# Substitutions in a nanobody against a Streptomyces helix-turn-helix protein

The starting design is a nanobody modelled against a helix and the adjoining strand of its target, a helix-turn-helix domain-containing protein from Streptomyces.

Target sequence: MSVHLLFAAADLSPRQVTPLQKLALMKIADSADDQTRISTPTLQRIASWAGVSENQADEIVWELAESGLLAVDRHEDEVSYRVFPDGVPSLRHR

Starting nanobody: EVQLVESGGGLVQAGGSLRLSCVASGIALKYAVMAWYRQPPGNERDWVATIKNRGAEYADSVKGRFTVSRDNAKNTLYLQMNSLEPEDTATYYCWDKARQIWGQGTLVTVSS

A model of the two together, with the target as the first chain:
Amino acid sequence: MSVHLLFAAADLSPRQVTPLQKLALMKIADSADDQTRISTPTLQRIASWAGVSENQADEIVWELAESGLLAVDRHEDEVSYRVFPDGVPSLRHR
Amino acid sequence: EVQLVESGGGLVQAGGSLRLSCVASGIALKYAVMAWYRQPPGNERDWVATIKNRGAEYADSVKGRFTVSRDNAKNTLYLQMNSLEPEDTATYYCWDKARQIWGQGTLVTVSS
Repeated sequence: MSVHLLFAAADLSPRQVTPLQKLALMKIADSADDQTRISTPTLQRIASWAGVSENQADEIVWELAESGLLAVDRHEDEVSYRVFPDGVPSLRHR
Repeated sequence: EVQLVESGGGLVQAGGSLRLSCVASGIALKYAVMAWYRQPPGNERDWVATIKNRGAEYADSVKGRFTVSRDNAKNTLYLQMNSLEPEDTATYYCWDKARQIWGQGTLVTVSS
């Protein structure tokens, strides 16, 4: 649980995220470990939190990953998220 | 453990084709922004192509000849290289944008 990451997600501007993207990211960040930024909510829980279908939640996760606000890890068949709502330097490469 | 492992490089004659693979471990490739880069001998690493969930972008020098794709079930990224030219000779790397990690590279040599 990371209150810090949750509030960083909540503070994102409308130019950075849509309302549904923000809700999904806030749920992922809420469940994240403050030190590792790793979060393991099910897609079903993300969808329920954001008030959308699982298919919509999957698309939102992809949109957040594309923008650099999270990374999606895979270990065997398990999915986990690493969240960057506060602009971690690793998001600023070239 | 997060790893990118490229394969499929080798020697090919000009005008030939080659398909490179990049097997990703620890990354959910379905959601990743991935790229191919290449480093010609004695030169800097140059961008080749980027794949996102909704499409791909290509450097002008390879557009129309190279195609990037992925197989999410195998967690593998591909680079199909057609109409190869000697100027395409390089070590090819896959790269994960979010984690800023590189594979080890695979050497492609295009002979005249």

All structures and binding outcomes here are computed, not measured. Numbering is sequential along each chain, with no antibody scheme.

The binder's CDR1 lies along the strand, where G26 and A28 pair backbone to backbone with target R74 and V72. Binder Y31 spans helix and strand, hydrogen bonding to target D58 and resting against D58, V61, W62 and V72. Nearby, binder K30 forms a salt bridge with target D58, and V33 leans on target E66. In CDR2, K52 and N53 meet target W62. In CDR3, R99 engages the target's V72 backbone and D73 carboxylate, while W95 and Q100 reach target H93. Each candidate is built on the best design so far, the incumbent, and compared with it.

Candidate 1. In the K30Y/Y31L variant, the binder's predicted hold on the target is weaker. The complex cannot be placed reliably, so the new contacts are unknown. Both old side chains bonded to target D58, and removing the lysine's charge along with the tyrosine's hydroxyl plausibly leaves that carboxylate poorly served. The starting design stays.

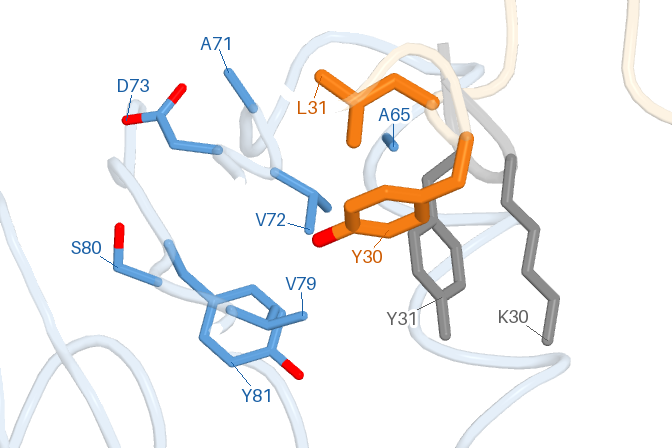
K30Y and Y31L are laid onto the earlier pose near target V72, D73 and Y81, with old side chains gray, new ones orange and target residues blue. Throughout, dashed lines are the polar contacts of just the one model drawn; the text follows the consensus of the predictions, so the two can differ.

Candidate 2. For A28F/Y31I, predicted binding deteriorates, and neither substitution is kept. No dependable pose emerges. A phenyl ring may crowd the backbone pairing of binder position 28 with target V72, while isoleucine cannot reproduce the tyrosine's hydrogen bond to target D58.

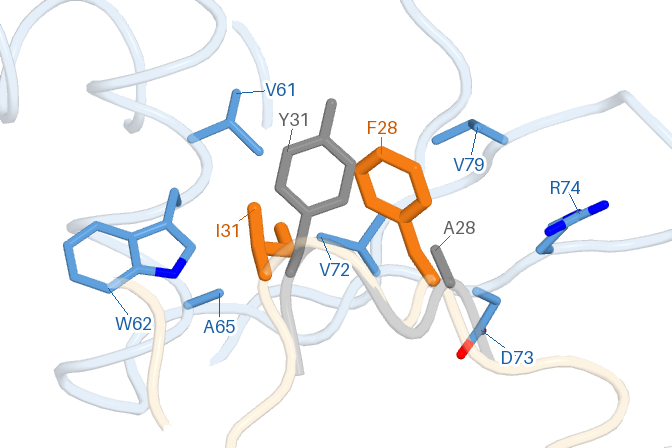
A28F and Y31I are overlaid on the earlier pose beside target V61, W62, V72 and R74.

Candidate 3. For the binder carrying V33F/A98I, modelled association is disfavored relative to the incumbent, which stands. Binder V33 rested on target E66, and A98 only grazed target A71. Either larger side chain could disturb the fit, but the pose is too uncertain to say which.

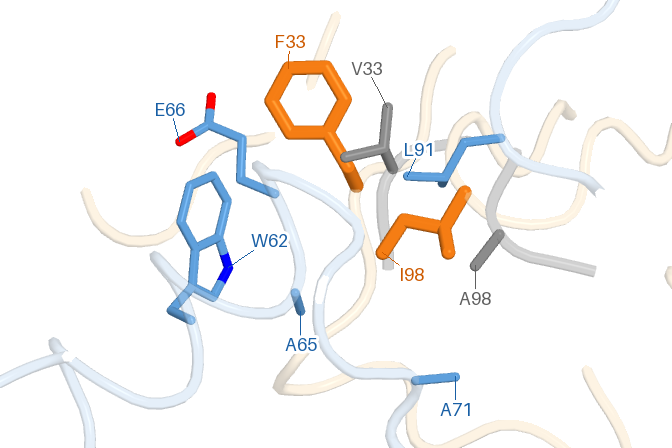
V33F and A98I are shown with target W62, A65, E66 and A71.

Candidate 4. The N53R/Q100Y variant is predicted to bind better and becomes the incumbent. Binder R53 keeps the contact with target W62, lies against E59 in a salt bridge, and adds a backbone hydrogen bond to target E66. Binder K30 also settles against target W62. Y100 gives up the glutamine's contacts with target H93 and finds no steady replacement, so the arginine, facing an acidic helix, is the likelier source of the gain.

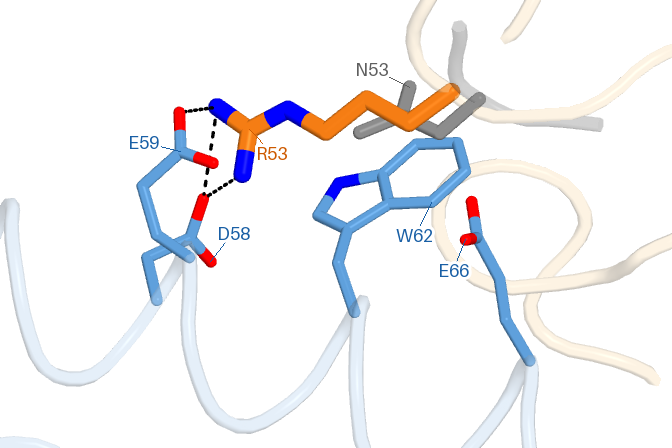
N53R is shown with target D58, E59, W62 and E66.

Candidate 5. With K30E/R54K/A98I, the computed hold is far stronger, and all three substitutions carry forward. Reversing the charge at binder position 30 trades a salt bridge with target D58 for one with R74. Binder K54 keeps the bridge to target E59 and adds packing on W62, while binder I98 reaches target A65 as well as A71. Binder A28 and R99 gain packing on target R74 and A71 respectively, although binder R53 loses its packing on target E59 and N75 its hydrogen bond to target R74. Charge pairing and nonpolar filling may both contribute. Since A98I is accommodated here, V33F becomes the stronger suspect in candidate 3.

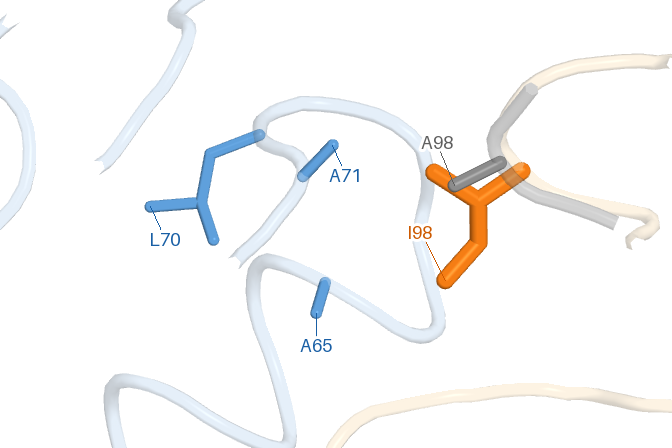
A98I is shown with target A65, L70 and A71.

Candidate 6. For A56I/I98A/Y100Q, binding is expected to deteriorate, so the incumbent stays. Binder position 56 has no steady contact either way. A98 retains target A71 but loses A65, and position 100 shifts from target S90 and L91, which the incumbent's tyrosine now touches, to P89. The lost packing apparently outweighs a new hydrogen bond from binder K97 to the target's E66 backbone.

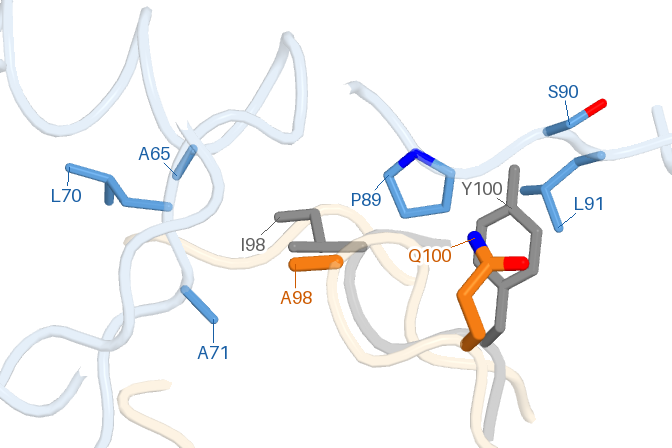
I98A and Y100Q appear with target A65, A71, P89, S90 and L91.

Candidate 7. With Y31W/R99Y, predicted association is strongly disfavored, and both are dropped. The model finds no trustworthy arrangement. Tryptophan may fit the tyrosine's site between target W62 and V72 poorly, and a neutral residue at binder position 99 cannot form the salt bridge to target D73.

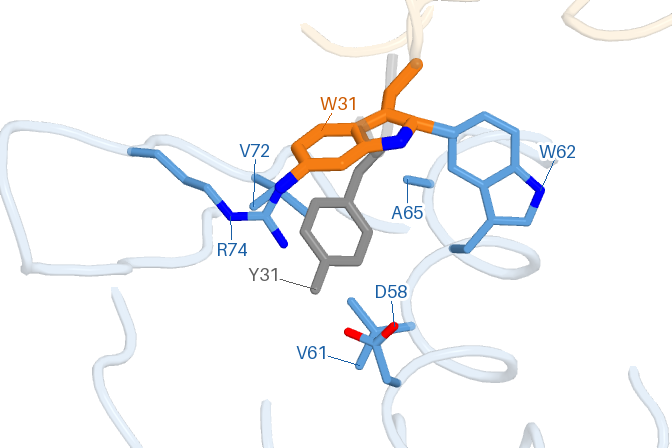
Y31W is shown with target D58, V61, W62 and V72.

Candidate 8. The G26W/R53L/R99G variant is predicted to bind far worse and is set aside. Its placement is unresolved, but it removes the arginines that paired with target D58, E59 and D73, a plausible cost on so acidic a surface. The tryptophan's effect cannot be separated from theirs.

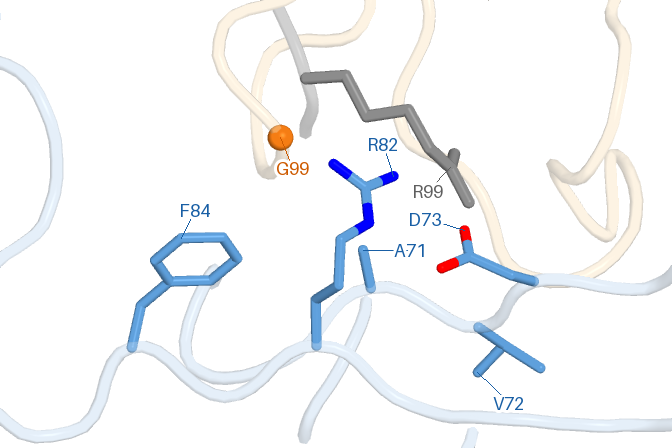
R99G is shown with target A71, V72, D73 and R82.

Candidate 9. In the G26Y/A56T variant, the modelled hold is stronger, making this the incumbent. Binder Y26 preserves the backbone hydrogen bond to target R74 and lays its side chain against H75, which glycine could not do. Binder T56, like the alanine before it, makes no steady contact, so the added ring is the more natural explanation.

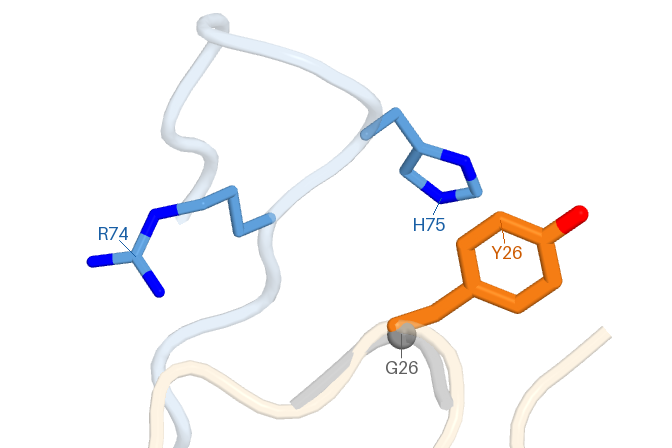
G26Y is shown with target R74 and H75.

Candidate 10. For Y26F/E30R, predicted binding deteriorates sharply, and the incumbent stands. Binder F26 makes the same contacts as tyrosine, whereas R30 leaves target R74 for D58. Binder K52 loses a salt bridge to target E66, and K54 its packing on target W62. New contacts from framework N72 and N75 to target R74 do not compensate. The charge reversal looks the likelier cause, though the missing hydroxyl is not tested alone.

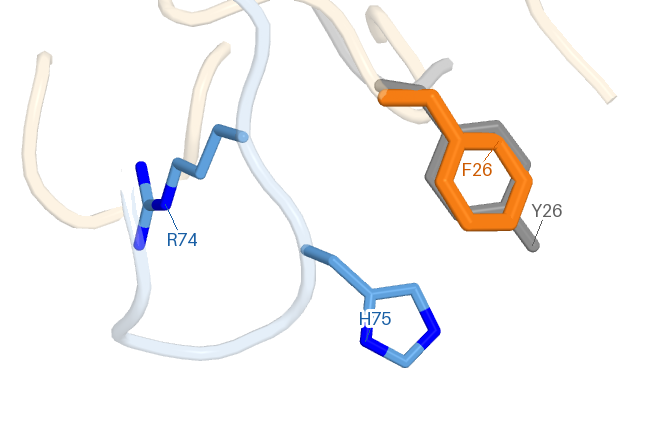
Y26F appears beside target R74 and H75.

Candidate 11. For the binder carrying L29P/Y31F/Y100Q, computed association is strongly disfavored, and nothing is kept. No reliable pose is found. Binder L29 only brushed target R74, and Y100 has no steady contact in this incumbent. Proline may nevertheless distort CDR1, and phenylalanine lacks the hydroxyl for bonding to target D58.

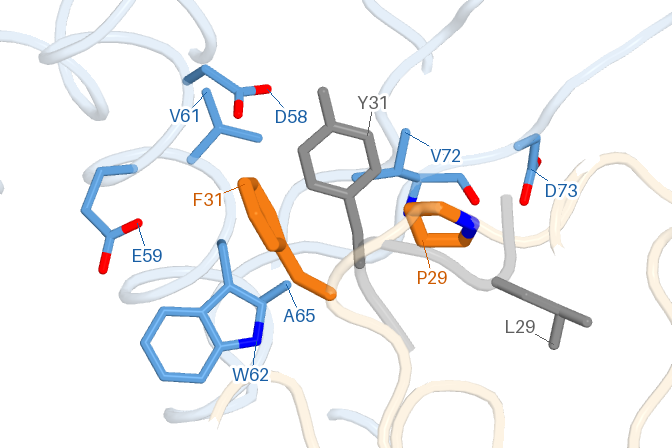
L29P and Y31F are laid onto the earlier pose near target D58, V61, W62 and V72.

Candidate 12. The Y26V/L29Q/I98L variant binds far worse in the prediction and is discarded. With its position uncertain, contacts cannot explain the loss. Valine removes the ring beside target H75, glutamine may unsettle CDR1, and leucine presents a different shape to target A65 and A71.

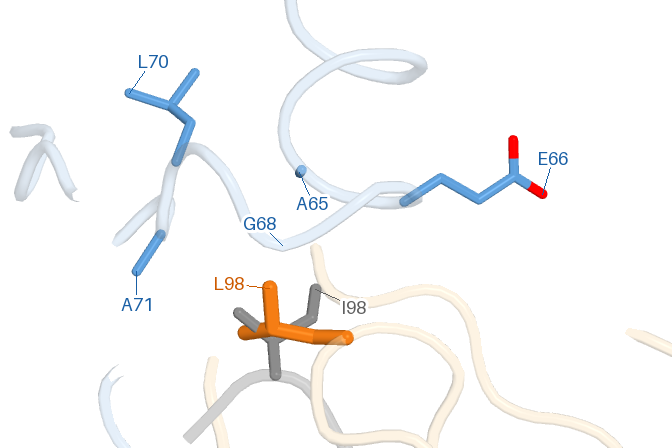
I98L is shown with target A65, G68, L70 and A71.

Candidate 13. With A28Q/R99F, the expected hold is far weaker, leaving the incumbent in place. The complex is poorly defined. Both original residues hydrogen bonded to the target's V72 backbone; glutamine may crowd that pairing, and phenylalanine has neither the arginine's donors nor its charge for target D73.

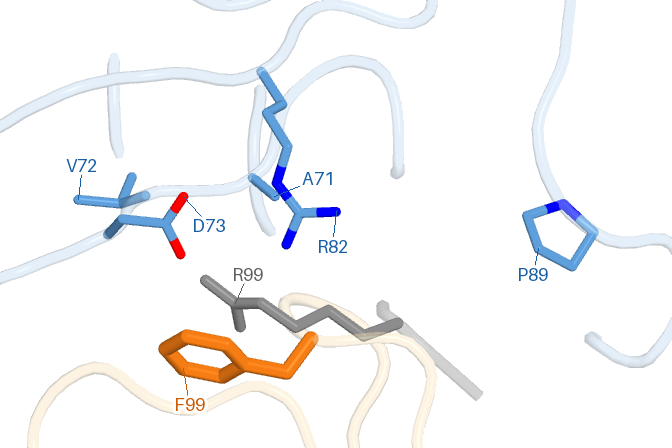
R99F appears with target A71, V72, D73 and R82.

Candidate 14. For Y26R/V33A/Y100L, modelled binding deteriorates greatly, and none is retained. Binder R26 keeps the tyrosine's contacts and adds a hydrogen bond to target H75, while L100 picks up target L91 and R92. The visible loss is the packing of binder position 33 on target E66. That may matter, but the contacts hardly explain so large a drop.

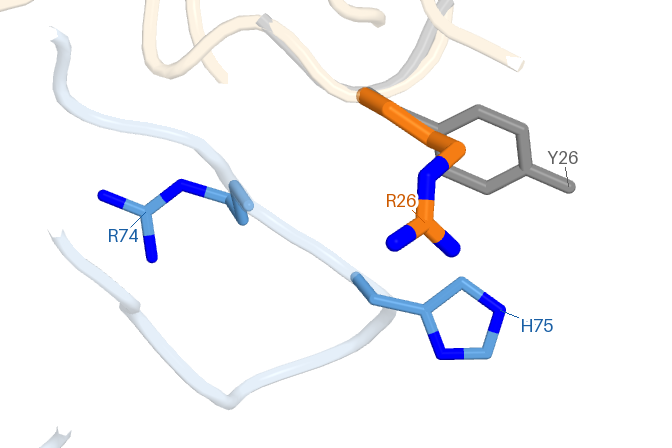
Y26R is shown with target R74 and H75.

Candidate 15. With Y31V/K54L, predicted association is strongly disfavored, and the incumbent remains. The pose is indeterminate. Valine is probably too short to span target D58, W62 and V72 as tyrosine did, and leucine forfeits the salt bridge to target E59.

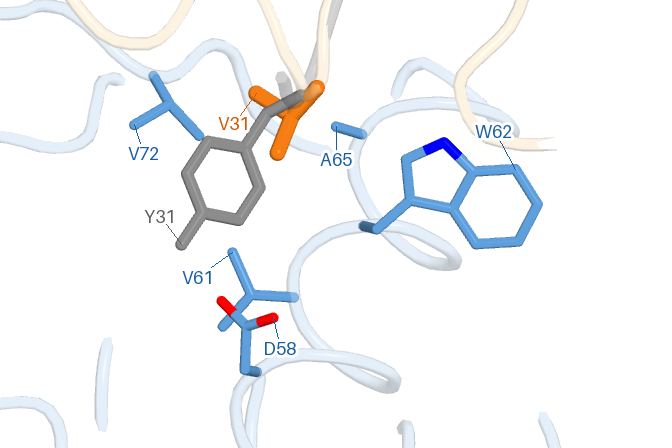
Y31V is overlaid on the earlier pose beside target D58, V61, W62 and V72.

Candidate 16. The Y26L/V33N variant is expected to bind far worse and is dropped. Binder L26 still pairs with the target's R74 backbone and touches H75, but N33 only skims target E66. As in candidate 14, weakened packing at binder position 33 coincides with losing the ring at 26, so either could be responsible.

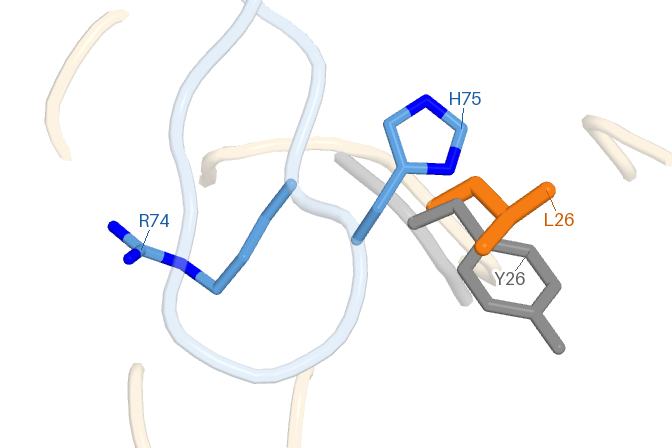
Y26L appears beside target R74 and H75.

Candidate 17. In the Y26F/I98H/R99K variant, the computed hold is far weaker, and the incumbent stays. No convincing placement results. Histidine brings polarity to the nonpolar patch at target A65 and A71. Lysine preserves the charge but may not reach both target V72 and D73 as the broader guanidinium did.

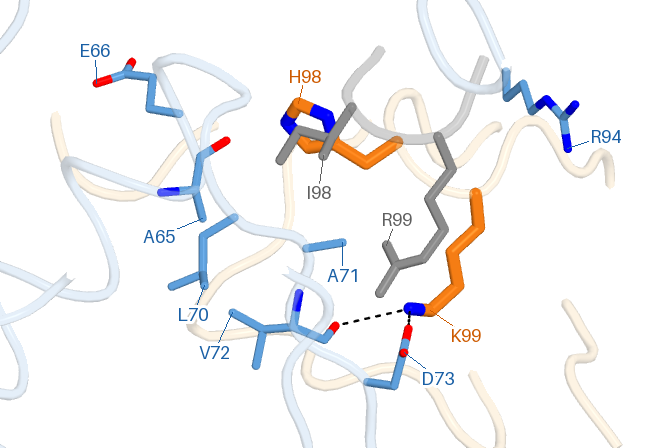
I98H and R99K are shown with target A65, A71, V72 and D73.

Candidate 18. For A28Y/V33K, predicted binding falls steeply, and neither is kept. The geometry is again uncertain, but both substitutions put large side chains where small ones fitted, against target V72 and E66. A possible charge pair between lysine and target E66 does not rescue the combination.

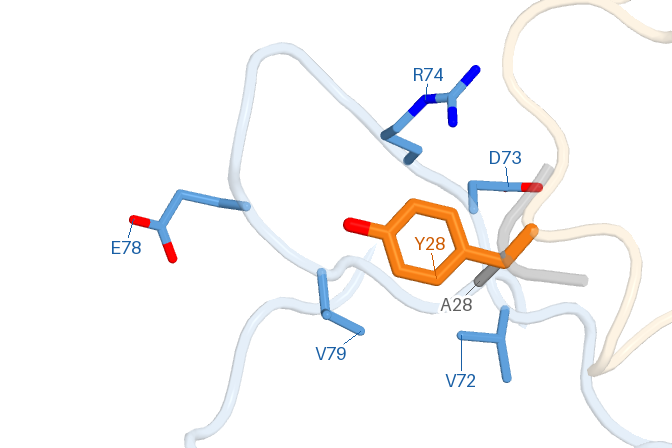
A28Y is shown with target V72, D73, R74 and V79.

Candidate 19. For the binder carrying R53N/I98V/Y100W, modelled association is strongly disfavored relative to the incumbent. Binder N53 still touches target W62 but loses the bridges to D58 and E59, and binder K54 slips off target W62. V98 contacts target G68 instead of A65 and A71, and W100 meets target S90. Lost charge pairing and displaced packing probably both contribute.

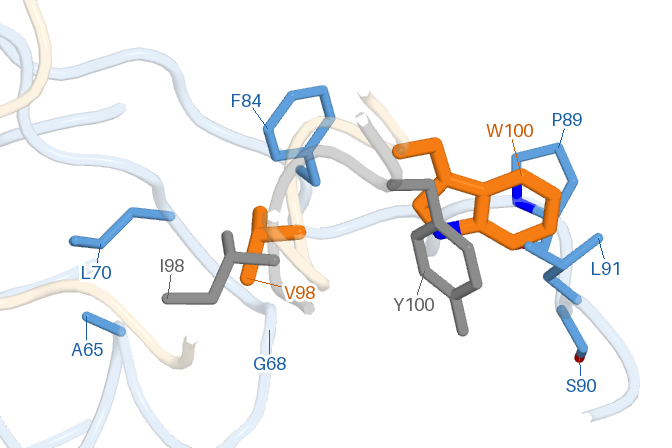
I98V and Y100W appear with target A65, G68, L70 and S90.

The best design overall is candidate 9, which carries G26Y, K30E, N53R, R54K, A56T, A98I and Q100Y. It has a confidently modelled interface and is predicted to bind far better than the start.

Final nanobody: EVQLVESGGGLVQAGGSLRLSCVASYIALEYAVMAWYRQPPGNERDWVATIKRKGTEYADSVKGRFTVSRDNAKNTLYLQMNSLEPEDTATYYCWDKIRYIWGQGTLVTVSS

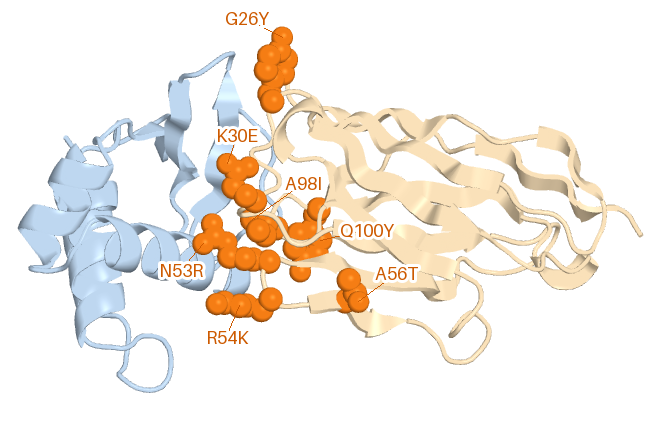
The final complex is shown with the target pale blue, the binder pale orange and side chains that differ from the start as orange spheres.

Along the target's acidic helix, the predictions favor a basic CDR2: binder K52, R53 and K54 pair with target E66, D58 and E59, and the last two also rest on target W62. Along the strand, they favor backbone pairing through binder positions 26 and 28, with tyrosine at 26 against target H75 and a small alanine at 28. Charge is best matched locally, with glutamate at binder position 30 for target R74 and arginine at 99 for the target's D73 and V72 backbone. The favored packing comes from binder Y31 between helix and strand, V33 against target E66, and I98 over target A65 and A71. Binder positions 56 and 100 make no steady contact in the final model.

Because substitutions always came in groups, these individual preferences remain inferences. With that caution, the predictions argue against replacing binder Y31 or R99, even conservatively, against enlarging A28 or reshaping V33 and I98, and against putting positive charge at position 30 or stripping it from CDR2.